Substitutions in a nanobody modelled against an XRE-family transcriptional regulator

An exposed phenylalanine, flanked by charged side chains, was the most distinctive feature of the surface examined here. It belongs to a transcriptional regulator of the XRE family from Betaproteobacteria, a family whose members typically bind DNA through a helix-turn-helix domain. The binder was a nanobody of 124 residues, numbered sequentially along the chain. All structures and effects described below were computed from modelled interfaces; none was measured at the bench.

Target sequence: MKQRDYETLRQHLATNLKKFRREHALSQERLSFEAELDRTYVSQIERSLGNPSLLVIAALATALGKDVCELLSAPPPRQRAK
Starting nanobody sequence: QVQLQESGGGLVQAGESLRLSCAASGGTSSIYAMGWFRQAPGKEREFVASIRVSTGSSYAMDFVKGRFTISRDNSKNTLYLQMNSLKPEDTAVYYCAARVNRRGLFTVETAAYWGQGTQVTVSS

Backbone model:
């Protein structure tokens, strides 16, 4: 397993959060509400802005019914549609 | 267990207003959030709006934002949906729902309790 620096983790979080949010057909604002976060938090995270605390990541995982590890895992390698 | 009873539905003209009520009774101290769902003929039940009981924080879907307002009277354990500027596409059975579990989203699948529904019909 490669070591991931902070910027890579931040990008992986953004990618995973967007994926899981879209799977539930949620707006960024609705997911922020469901996670009991300020309404702009999800937007900032998905743009790889800010420095979300463990508490914020846990709140997002709880709202999505996911484990924190799923939010922080390396996304599958990107592939072109065949 | 929690019992939910909706009222206030009816037939109205486009542009008019209605206020739905949902009285909650039973073990209501376990409720984390309450909300409104609706089901139009031939369609799946869809989330409309919710309110968190402890904080009063609320959310409404974009298709009703600015027209519908969810609120709750803590002293009466009663949930309200003020529906303004009604359109024919708002015609549906409106369901009150409650959830007890904080994990996951407020959906048809996570709602723990349901009312029987109240019909809203908006004619043009």
């Amino acid at each position: 397993m490669k070591q991931r620096d902070y910027e890579t983790l931040r990008q992986h979080l953004a990618t995973n959060l967007k994926k899981f949010r879209r799977e539930h057909a949620l707006s960024q604002e609705r997911l922020s509400f469901e996670a009991e976060l300020d309404r702009t938090y999800v937007s900032q995270i998905e743009r790889s802005l800010g420095n979300p605390s463990l508490l914020v990541i846990a709140a997002l995982a709880t709202a999505l019914g996911k484990d924190v590890c799923e939010l922080l895992s390396a996304p599958p390698p990107r592939q072109r549609a065949k | 267990q929690v019992q939910l009873q909706e009222s206030g539905g009816g037939l109205v003209q486009a542009g008019e207003s209605l206020r739905l009520s949902c009285a909650a009774s039973g073990g209501t101290s376990s409720i984390y959030a309450m909300g409104w769902f609706r089901q139009a003929p031939g369609k799946e039940r869809e989330f409309v709006a919710s309110i968190r009981v402890s904080t009063g924080s609320s959310y409404a879907m974009d298709f009703v934002k600015g027209r519908f307002t969810i609120s709750r009277d803590n002293s009466k354990n009663t949930l309200y949906l003020q529906m303004n500027s009604l359109k024919p596409e708002d015609t549906a059975v409106y369901y009150c729902a409650a959830r007890v579990n904080r994990r996951g989203l407020f959906t048809v699948e996570t709602a723990a309790y349901w009312g029987q529904g109240t019909q809203v019909t908006v004619s043009s």

The phenylalanine is Phe33 of the target. Around it lie the target's Glu29, Arg30, Glu34 and Glu36, while His24, Leu26 and Ala63 form a less charged patch nearby. In the starting model, the nanobody's Tyr59 and Arg52, both in CDR2, packed against Phe33. Tyr59 also packed on Glu29 and Arg30 and hydrogen-bonded to Ser27. Elsewhere, the binder's Lys65 and Arg99 formed salt bridges with the target's Glu29 and Glu34 respectively, and CDR3 residues 104 and 105 paired through their backbones with Thr62 and Ala63. This nanobody was the first template.

The first mutant carried p.Leu105Ile in CDR3. Leu105 had packed on the target's His24, Leu26, Glu34 and Ala63, with a backbone pairing to Ala63. The mutant ranked better and became the template. Ile105 kept its packing on Leu26, Glu34 and Ala63, but the contact with His24 and the backbone pairing were no longer seen. The listed contacts therefore do not explain the gain.

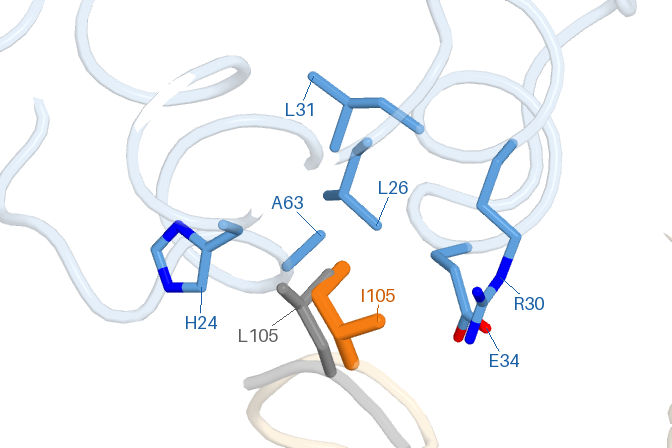
Close-up of p.Leu105Ile, with the old side chain in gray, the new one in orange and target residues including His24, Leu26, Glu34 and Ala63 in blue. Only one of the repeated predictions is pictured each time, with dashes for its possible hydrogen bonds; the text counts only contacts that most of the models share.

The next swap was p.Tyr59Lys in CDR2, replacing the tyrosine that packed on the target's Glu29, Arg30 and Phe33 and hydrogen-bonded to Ser27. The mutant ranked far worse, and the template was kept. The model gave no dependable placement for the complex, so new contacts could not be read. Loss of the aromatic ring beside Phe33 is a likely cause.

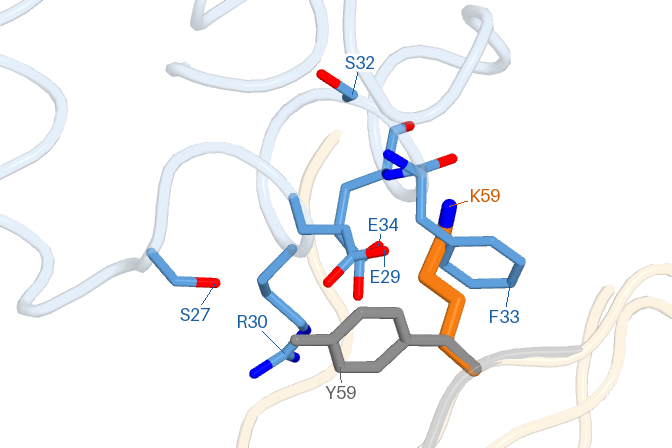
Close-up of p.Tyr59Lys, laid onto the earlier design's pose, with the target's Ser27, Glu29, Arg30 and Phe33 among the residues drawn.

A double mutant combined p.Tyr32Met in CDR1 with p.Ser50Arg in CDR2. Tyr32 had hydrogen-bonded to the target's Glu36, and Ser50 had only grazed Phe33. The pair ranked far worse and was not carried forward. Its position on the target was again unreliable. Methionine cannot replace the tyrosine's hydrogen bond, and arginine is much larger than serine, but the two effects could not be separated.

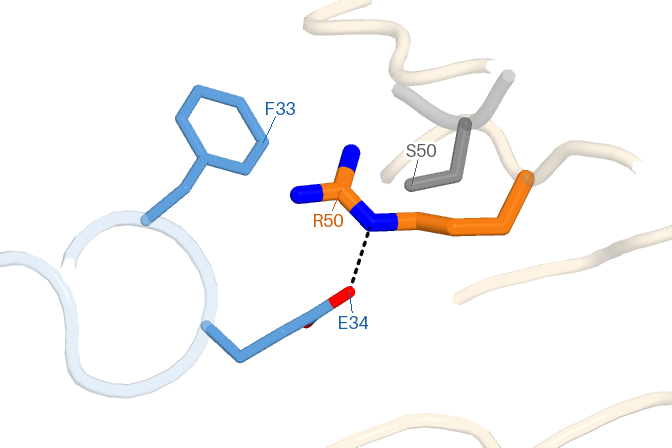
Close-up of p.Ser50Arg, showing the target's Phe33 and Glu34.

Attention then moved to p.Arg52Lys in CDR2. Arg52 had packed on the target's Phe33 and Glu36, and its side chain had hydrogen-bonded to the backbone of Phe33. This mutant ranked better and replaced the template. Lys52 packed on Phe33, Glu34 and Glu36 and hydrogen-bonded to the backbone of Glu34. Placing the positive charge closer to Glu34 may have helped. Tyr32 and Ser50 also gained packing, on Glu36 and Phe33 respectively, while Ile105 lost its contact with Ala63.

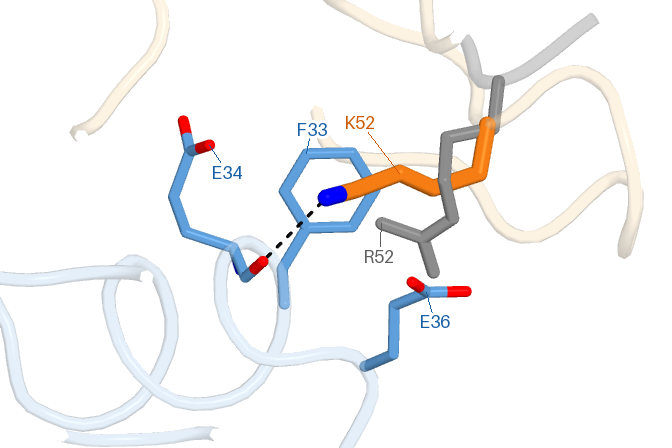
Close-up of p.Arg52Lys, showing the target's Phe33, Glu34 and Glu36.

Position 59 was revisited with p.Tyr59Asp, which again replaced the tyrosine's packing on Glu29, Arg30 and Phe33 and its hydrogen bond to Ser27. The ranking fell steeply, and the template stayed as it was. No trustworthy arrangement emerged from the model. Aspartate, like lysine, offers no aromatic surface to Phe33, which probably contributed.

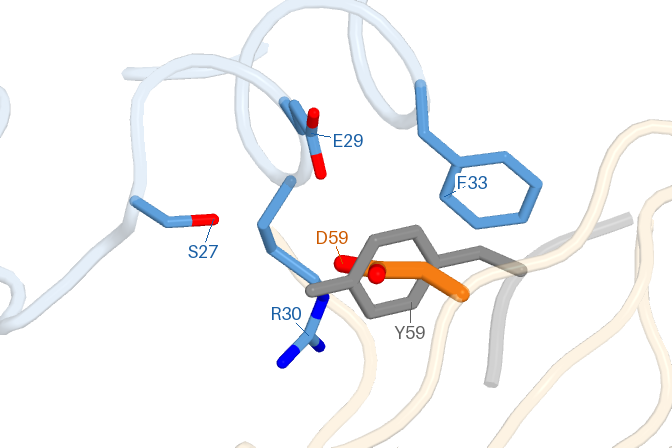
Close-up of p.Tyr59Asp, showing the target's Ser27, Glu29, Arg30 and Phe33.

In the following mutant, p.Ser50Leu, the swapped residue was the small CDR2 serine packed on the target's Phe33. The result was far worse, and the swap was dropped. Leu50 still packed on Phe33, Lys52 formed a salt bridge with Glu36, and Ser57 gained packing on Phe33, whereas Tyr32 lost its packing on Glu36. These contacts do not account for so large a fall; the added bulk at position 50 may be part of it.

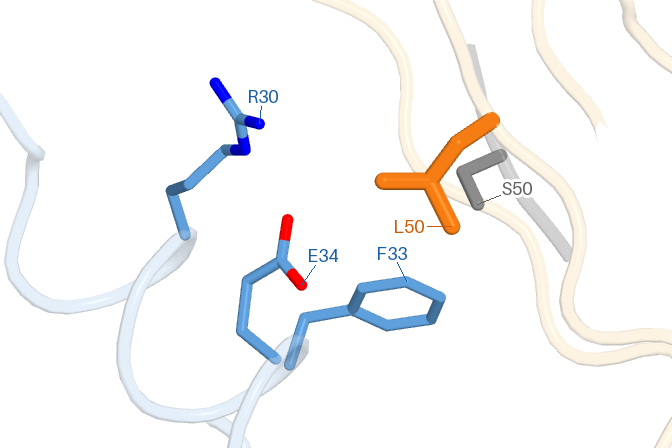
Close-up of p.Ser50Leu, showing the target's Arg30, Phe33 and Glu34.

Another double mutant joined p.Lys52Tyr in CDR2 to p.Phe106Asn in CDR3. Lys52 had packed on the target's Phe33, Glu34 and Glu36 and hydrogen-bonded to the backbone of Glu34; Phe106 had used its own backbone to hydrogen-bond to Arg30 and Glu34. Together the swaps ranked far worse, leaving the template unchanged. The new contacts could not be assigned with any assurance. Tyrosine lacks lysine's positive charge near the two glutamates, a plausible loss, although either swap could be responsible.

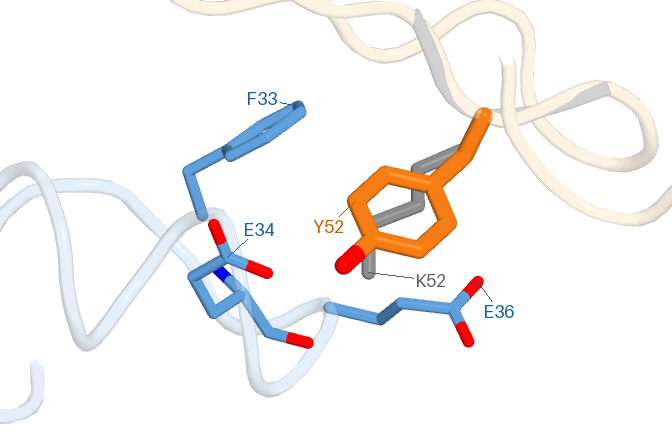
Close-up of p.Lys52Tyr, laid onto the earlier design's pose, showing the target's Phe33, Glu34 and Glu36.

The swap p.Ser57Asp altered a CDR2 serine that had made only slight contact with the target's Phe33. The mutant ranked about level with the template, which was retained. Asp57 packed on Phe33, Ile105 regained contact with Ala63, and Lys65 no longer lay close to the like-charged Arg39. None of this produced a clear predicted benefit, which suggests that position 57 is permissive.

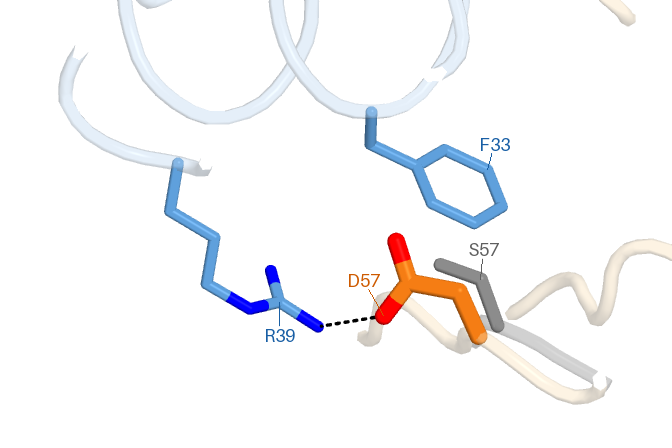
Close-up of p.Ser57Asp, showing the target's Phe33 and Arg39.

Ser50, still packed on the target's Phe33, was next exchanged in p.Ser50Asn. This mutant ranked far worse and was set aside. Asn50 kept the packing and added a hydrogen bond to Glu34; Lys52 gained a salt bridge with Glu36, and Ile105 touched Ala63. Against this, Tyr32 lost its packing on Glu36, and the backbone of Phe106 lost its bond to Glu34. The balance of contacts does not explain the scale of the loss, though asparagine is again larger than serine.

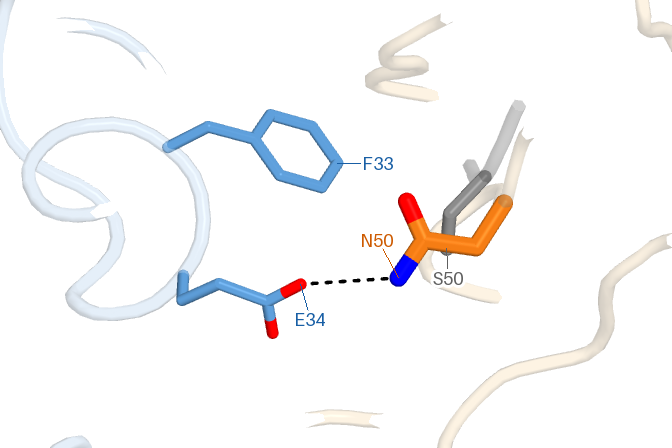
Close-up of p.Ser50Asn, showing the target's Phe33 and Glu34.

The next mutant paired p.Ser57Arg with p.Ile105Pro. Ser57 had grazed the target's Phe33, and Ile105 had packed on His24, Leu26 and Glu34 while pairing through its backbone with Ala63. The double mutant ranked better and became the template. Arg57 packed on Phe33 and hydrogen-bonded to the backbone of Leu37. Pro105 kept the three packing contacts without the pairing, and Lys52 gained a salt bridge with Glu34. That added charge pairing may have contributed, but the credit could not be divided between the swaps.

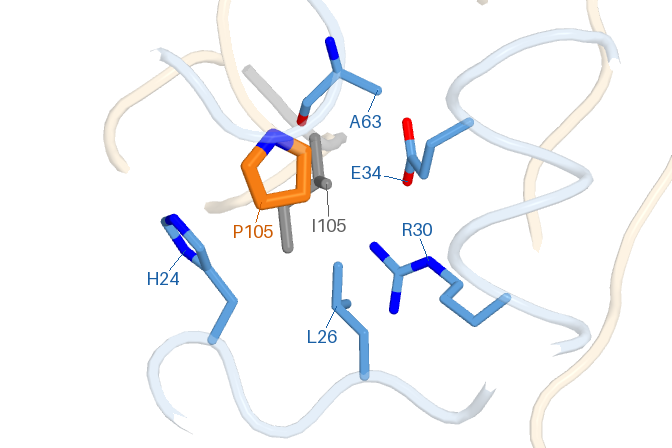
Close-up of p.Ile105Pro, with the target's His24, Leu26, Glu34 and Ala63 among the residues drawn.

In CDR3, p.Arg103Trp replaced an arginine packed on the target's Gly65. The ranking was essentially unchanged, and the swap was not adopted. Trp103 touched Thr62, Gly65 and Lys66, so the larger aromatic side chain reached more of the target without a clear predicted return.

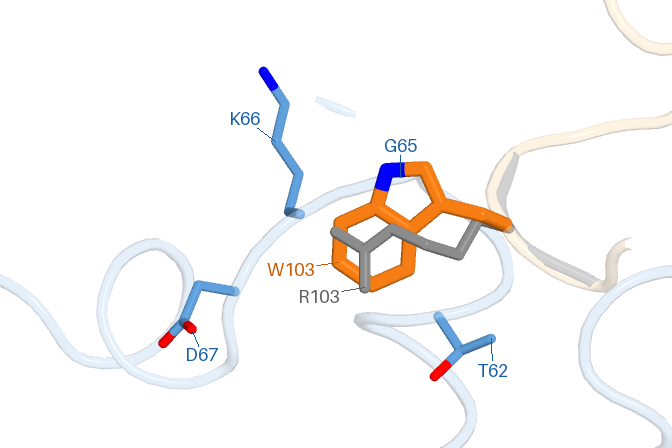
Close-up of p.Arg103Trp, showing the target's Thr62, Gly65, Lys66 and Asp67.

Two CDR2 swaps, p.Lys52His and p.Ser54Phe, were then combined. Lys52 had packed on the target's Phe33, Glu34 and Glu36, with a salt bridge to Glu34 and a hydrogen bond to its backbone; Ser54 had no steady contact. The mutant ranked worse, so the template persisted. His52 retained packing only on Phe33 and Glu36, Phe54 found no steady partner, and Tyr32 lost its hydrogen bond to Glu36. The lost charge pairing with Glu34 is a likely factor, though Phe54 cannot be excluded.

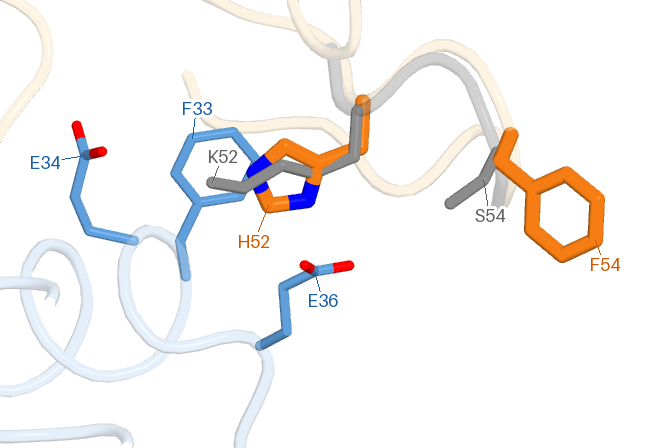
Close-up of p.Lys52His and p.Ser54Phe, showing the target's Phe33, Glu34 and Glu36.

With p.Pro105Thr, the CDR3 proline packed on the target's His24, Leu26 and Glu34 was replaced. The outcome was worse, and proline was kept. Thr105 packed on Leu26 and Glu34 and restored the backbone pairing with Ala63, but lost His24. The extra pairing evidently did not compensate in the model; threonine's more polar side chain may suit the Leu26 patch less well.

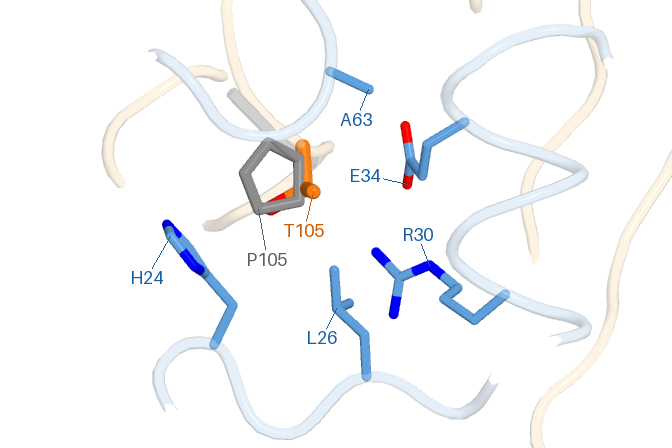
Close-up of p.Pro105Thr, with the target's His24, Leu26, Glu34 and Ala63 among the residues drawn.

The swap p.Arg57Val tested the CDR2 arginine that packed on the target's Phe33 and hydrogen-bonded to the backbone of Leu37. It ranked about the same, and the template was not changed. Val57 kept the packing but not the hydrogen bond, which suggests that this bond added little to the prediction.

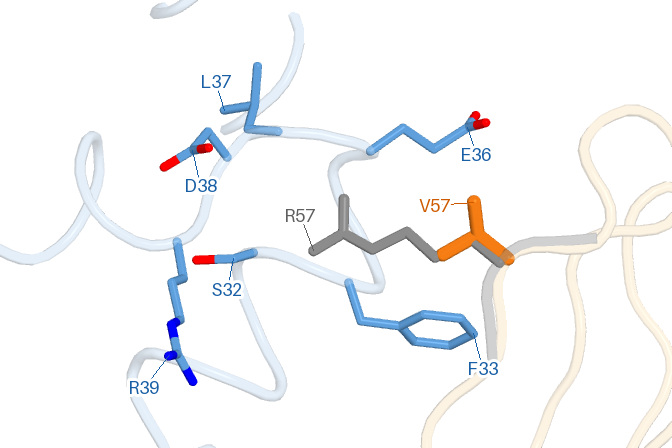
Close-up of p.Arg57Val, with the target's Phe33, Leu37 and Arg39 among the residues drawn.

A CDR3 double mutant brought together p.Arg102Thr and p.Pro105Tyr. Arg102 had formed a salt bridge with the target's Glu36, and Pro105 had packed on His24, Leu26 and Glu34. The combination ranked worse and was rejected. Thr102 merely brushed Thr62, whereas Tyr105 kept the packing, hydrogen-bonded to His24 and paired through its backbone with Ala63. Uncharged threonine cannot replace the salt bridge, a probable cost, but the swaps were not tested apart.

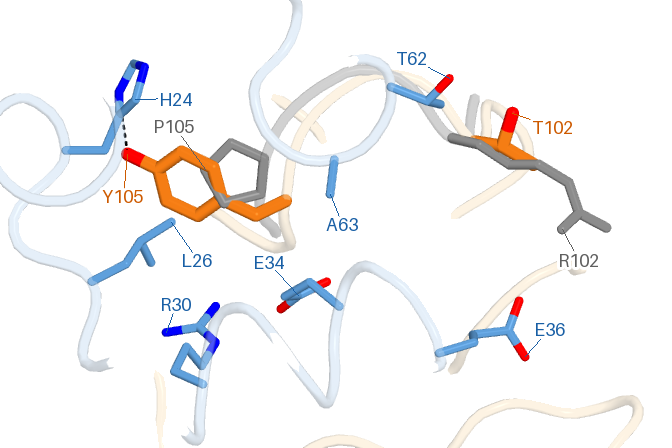
Close-up of p.Arg102Thr and p.Pro105Tyr, with the target's His24, Leu26, Glu34 and Glu36 among the residues drawn.

The CDR3 swap p.Phe106Tyr followed. Phe106 had contacted the target through backbone hydrogen bonds to Arg30 and Glu34. The mutant ranked far worse, and phenylalanine remained in the template. Tyr106 preserved both bonds, while Lys52 lost its salt bridge with Glu34. That loss may matter, but the contacts do not fully explain so large an effect from one added hydroxyl.

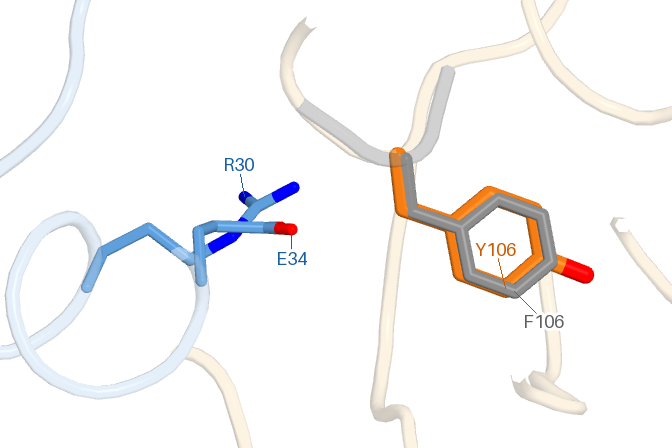
Close-up of p.Phe106Tyr, showing the target's Arg30 and Glu34.

Within CDR2, p.Lys52Met was joined by p.Ser58Leu. Lys52 had its packing on the target's Phe33, Glu34 and Glu36 and both polar links to Glu34; Ser58 had grazed Phe33. The mutant ranked worse and was not carried forward. Met52 kept all the packing but neither polar link, Leu58 touched Phe33 as lightly as serine had, and Tyr32 lost its hydrogen bond to Glu36. Methionine's lack of charge offers a reasonable explanation, with some doubt left by Leu58.

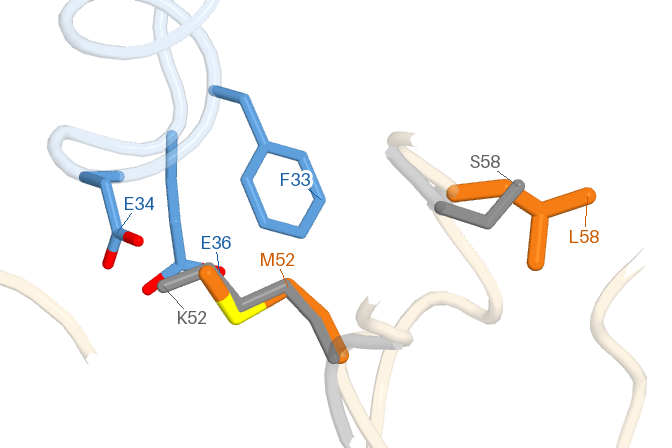
Close-up of p.Lys52Met and p.Ser58Leu, showing the target's Phe33, Glu34 and Glu36.

The pair p.Lys52Arg and p.Arg57Ser returned both CDR2 positions to their starting residues. Lys52 had engaged the target's Phe33, Glu34 and Glu36, and Arg57 had packed on Phe33 and bonded to the backbone of Leu37. This mutant ranked worse, and the template stood. Arg52 packed on Phe33 and Glu36 and hydrogen-bonded to the backbone of Phe33, but lost Glu34; Ser57 only skimmed Phe33. Ser50 also lost its packing there, and Lys65 again lay near Arg39. The missing link to Glu34 may explain part of the decline.

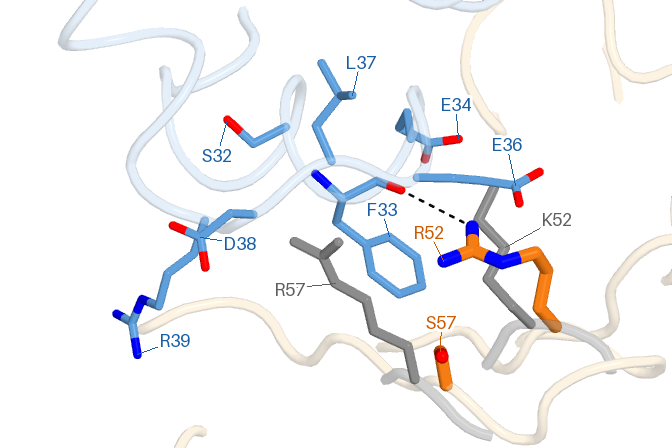
Close-up of p.Lys52Arg and p.Arg57Ser, with the target's Phe33, Glu34, Glu36 and Leu37 among the residues drawn.

Finally, p.Tyr59Pro replaced the CDR2 tyrosine that packed on the target's Glu29, Arg30 and Phe33 and hydrogen-bonded to Ser27. It ranked far worse and was discarded. The modelled complex was too uncertain for its contacts to be interpreted. Proline has neither the aromatic ring nor the hydroxyl of tyrosine, in keeping with the other losses at this position.

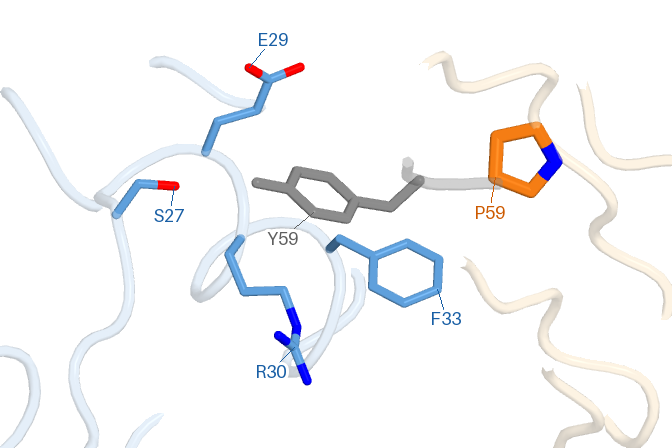
Close-up of p.Tyr59Pro, laid onto the earlier design's pose, showing the target's Ser27, Glu29, Arg30 and Phe33.

The best design overall was therefore the double mutant with Arg57 and Pro105, which also carried the earlier Lys52. It was predicted to be far better than the starting nanobody, from which it differed at those three positions.

Final nanobody sequence: QVQLQESGGGLVQAGESLRLSCAASGGTSSIYAMGWFRQAPGKEREFVASIKVSTGRSYAMDFVKGRFTISRDNSKNTLYLQMNSLKPEDTAVYYCAARVNRRGPFTVETAAYWGQGTQVTVSS

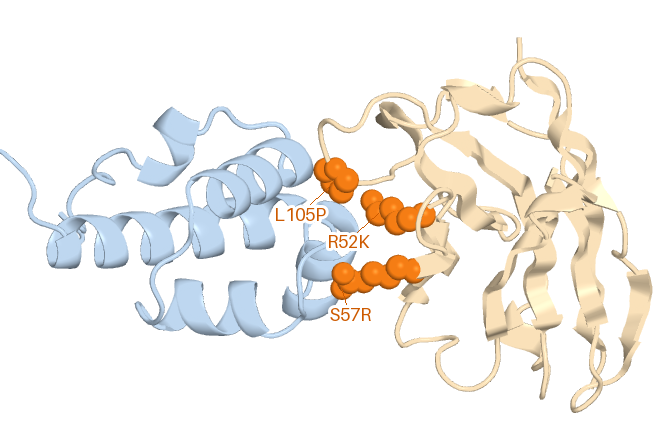
The whole final complex, with the target in pale blue, the binder in pale orange and the side chains that differ from the start as orange spheres.

Taken together, the predictions favored a binder that sets an aromatic side chain against the target's Phe33 and positive charges against its surrounding glutamates. Tyr59 was the clearest requirement: lysine, aspartate and proline all ranked far worse. Lysine was favored at position 52, where it reached Glu34 and Glu36; it ranked above arginine in a direct comparison, while tyrosine, histidine and methionine failed only alongside other swaps. Position 50 favored small serine, since leucine and asparagine were each strongly disfavored, and arginine fell in a pair.

At position 105, a compact nonpolar residue appeared best. Isoleucine improved on leucine, and proline outranked threonine, although proline's own gain over isoleucine arrived with Arg57. Phe106 was best left alone, even though its side chain had no listed target contact. Positions 57 and 103 were more forgiving, and added contacts there brought no clear gain on their own. Arg99 and Lys65, paired with Glu34 and Glu29, were never varied; keeping them is a sensible inference rather than a tested result. The same caution applies to Arg102 and Tyr32, both facing Glu36, which were changed only in combination. The main things to avoid were losing the ring at 59, adding bulk at 50 and removing the positive charge at 52.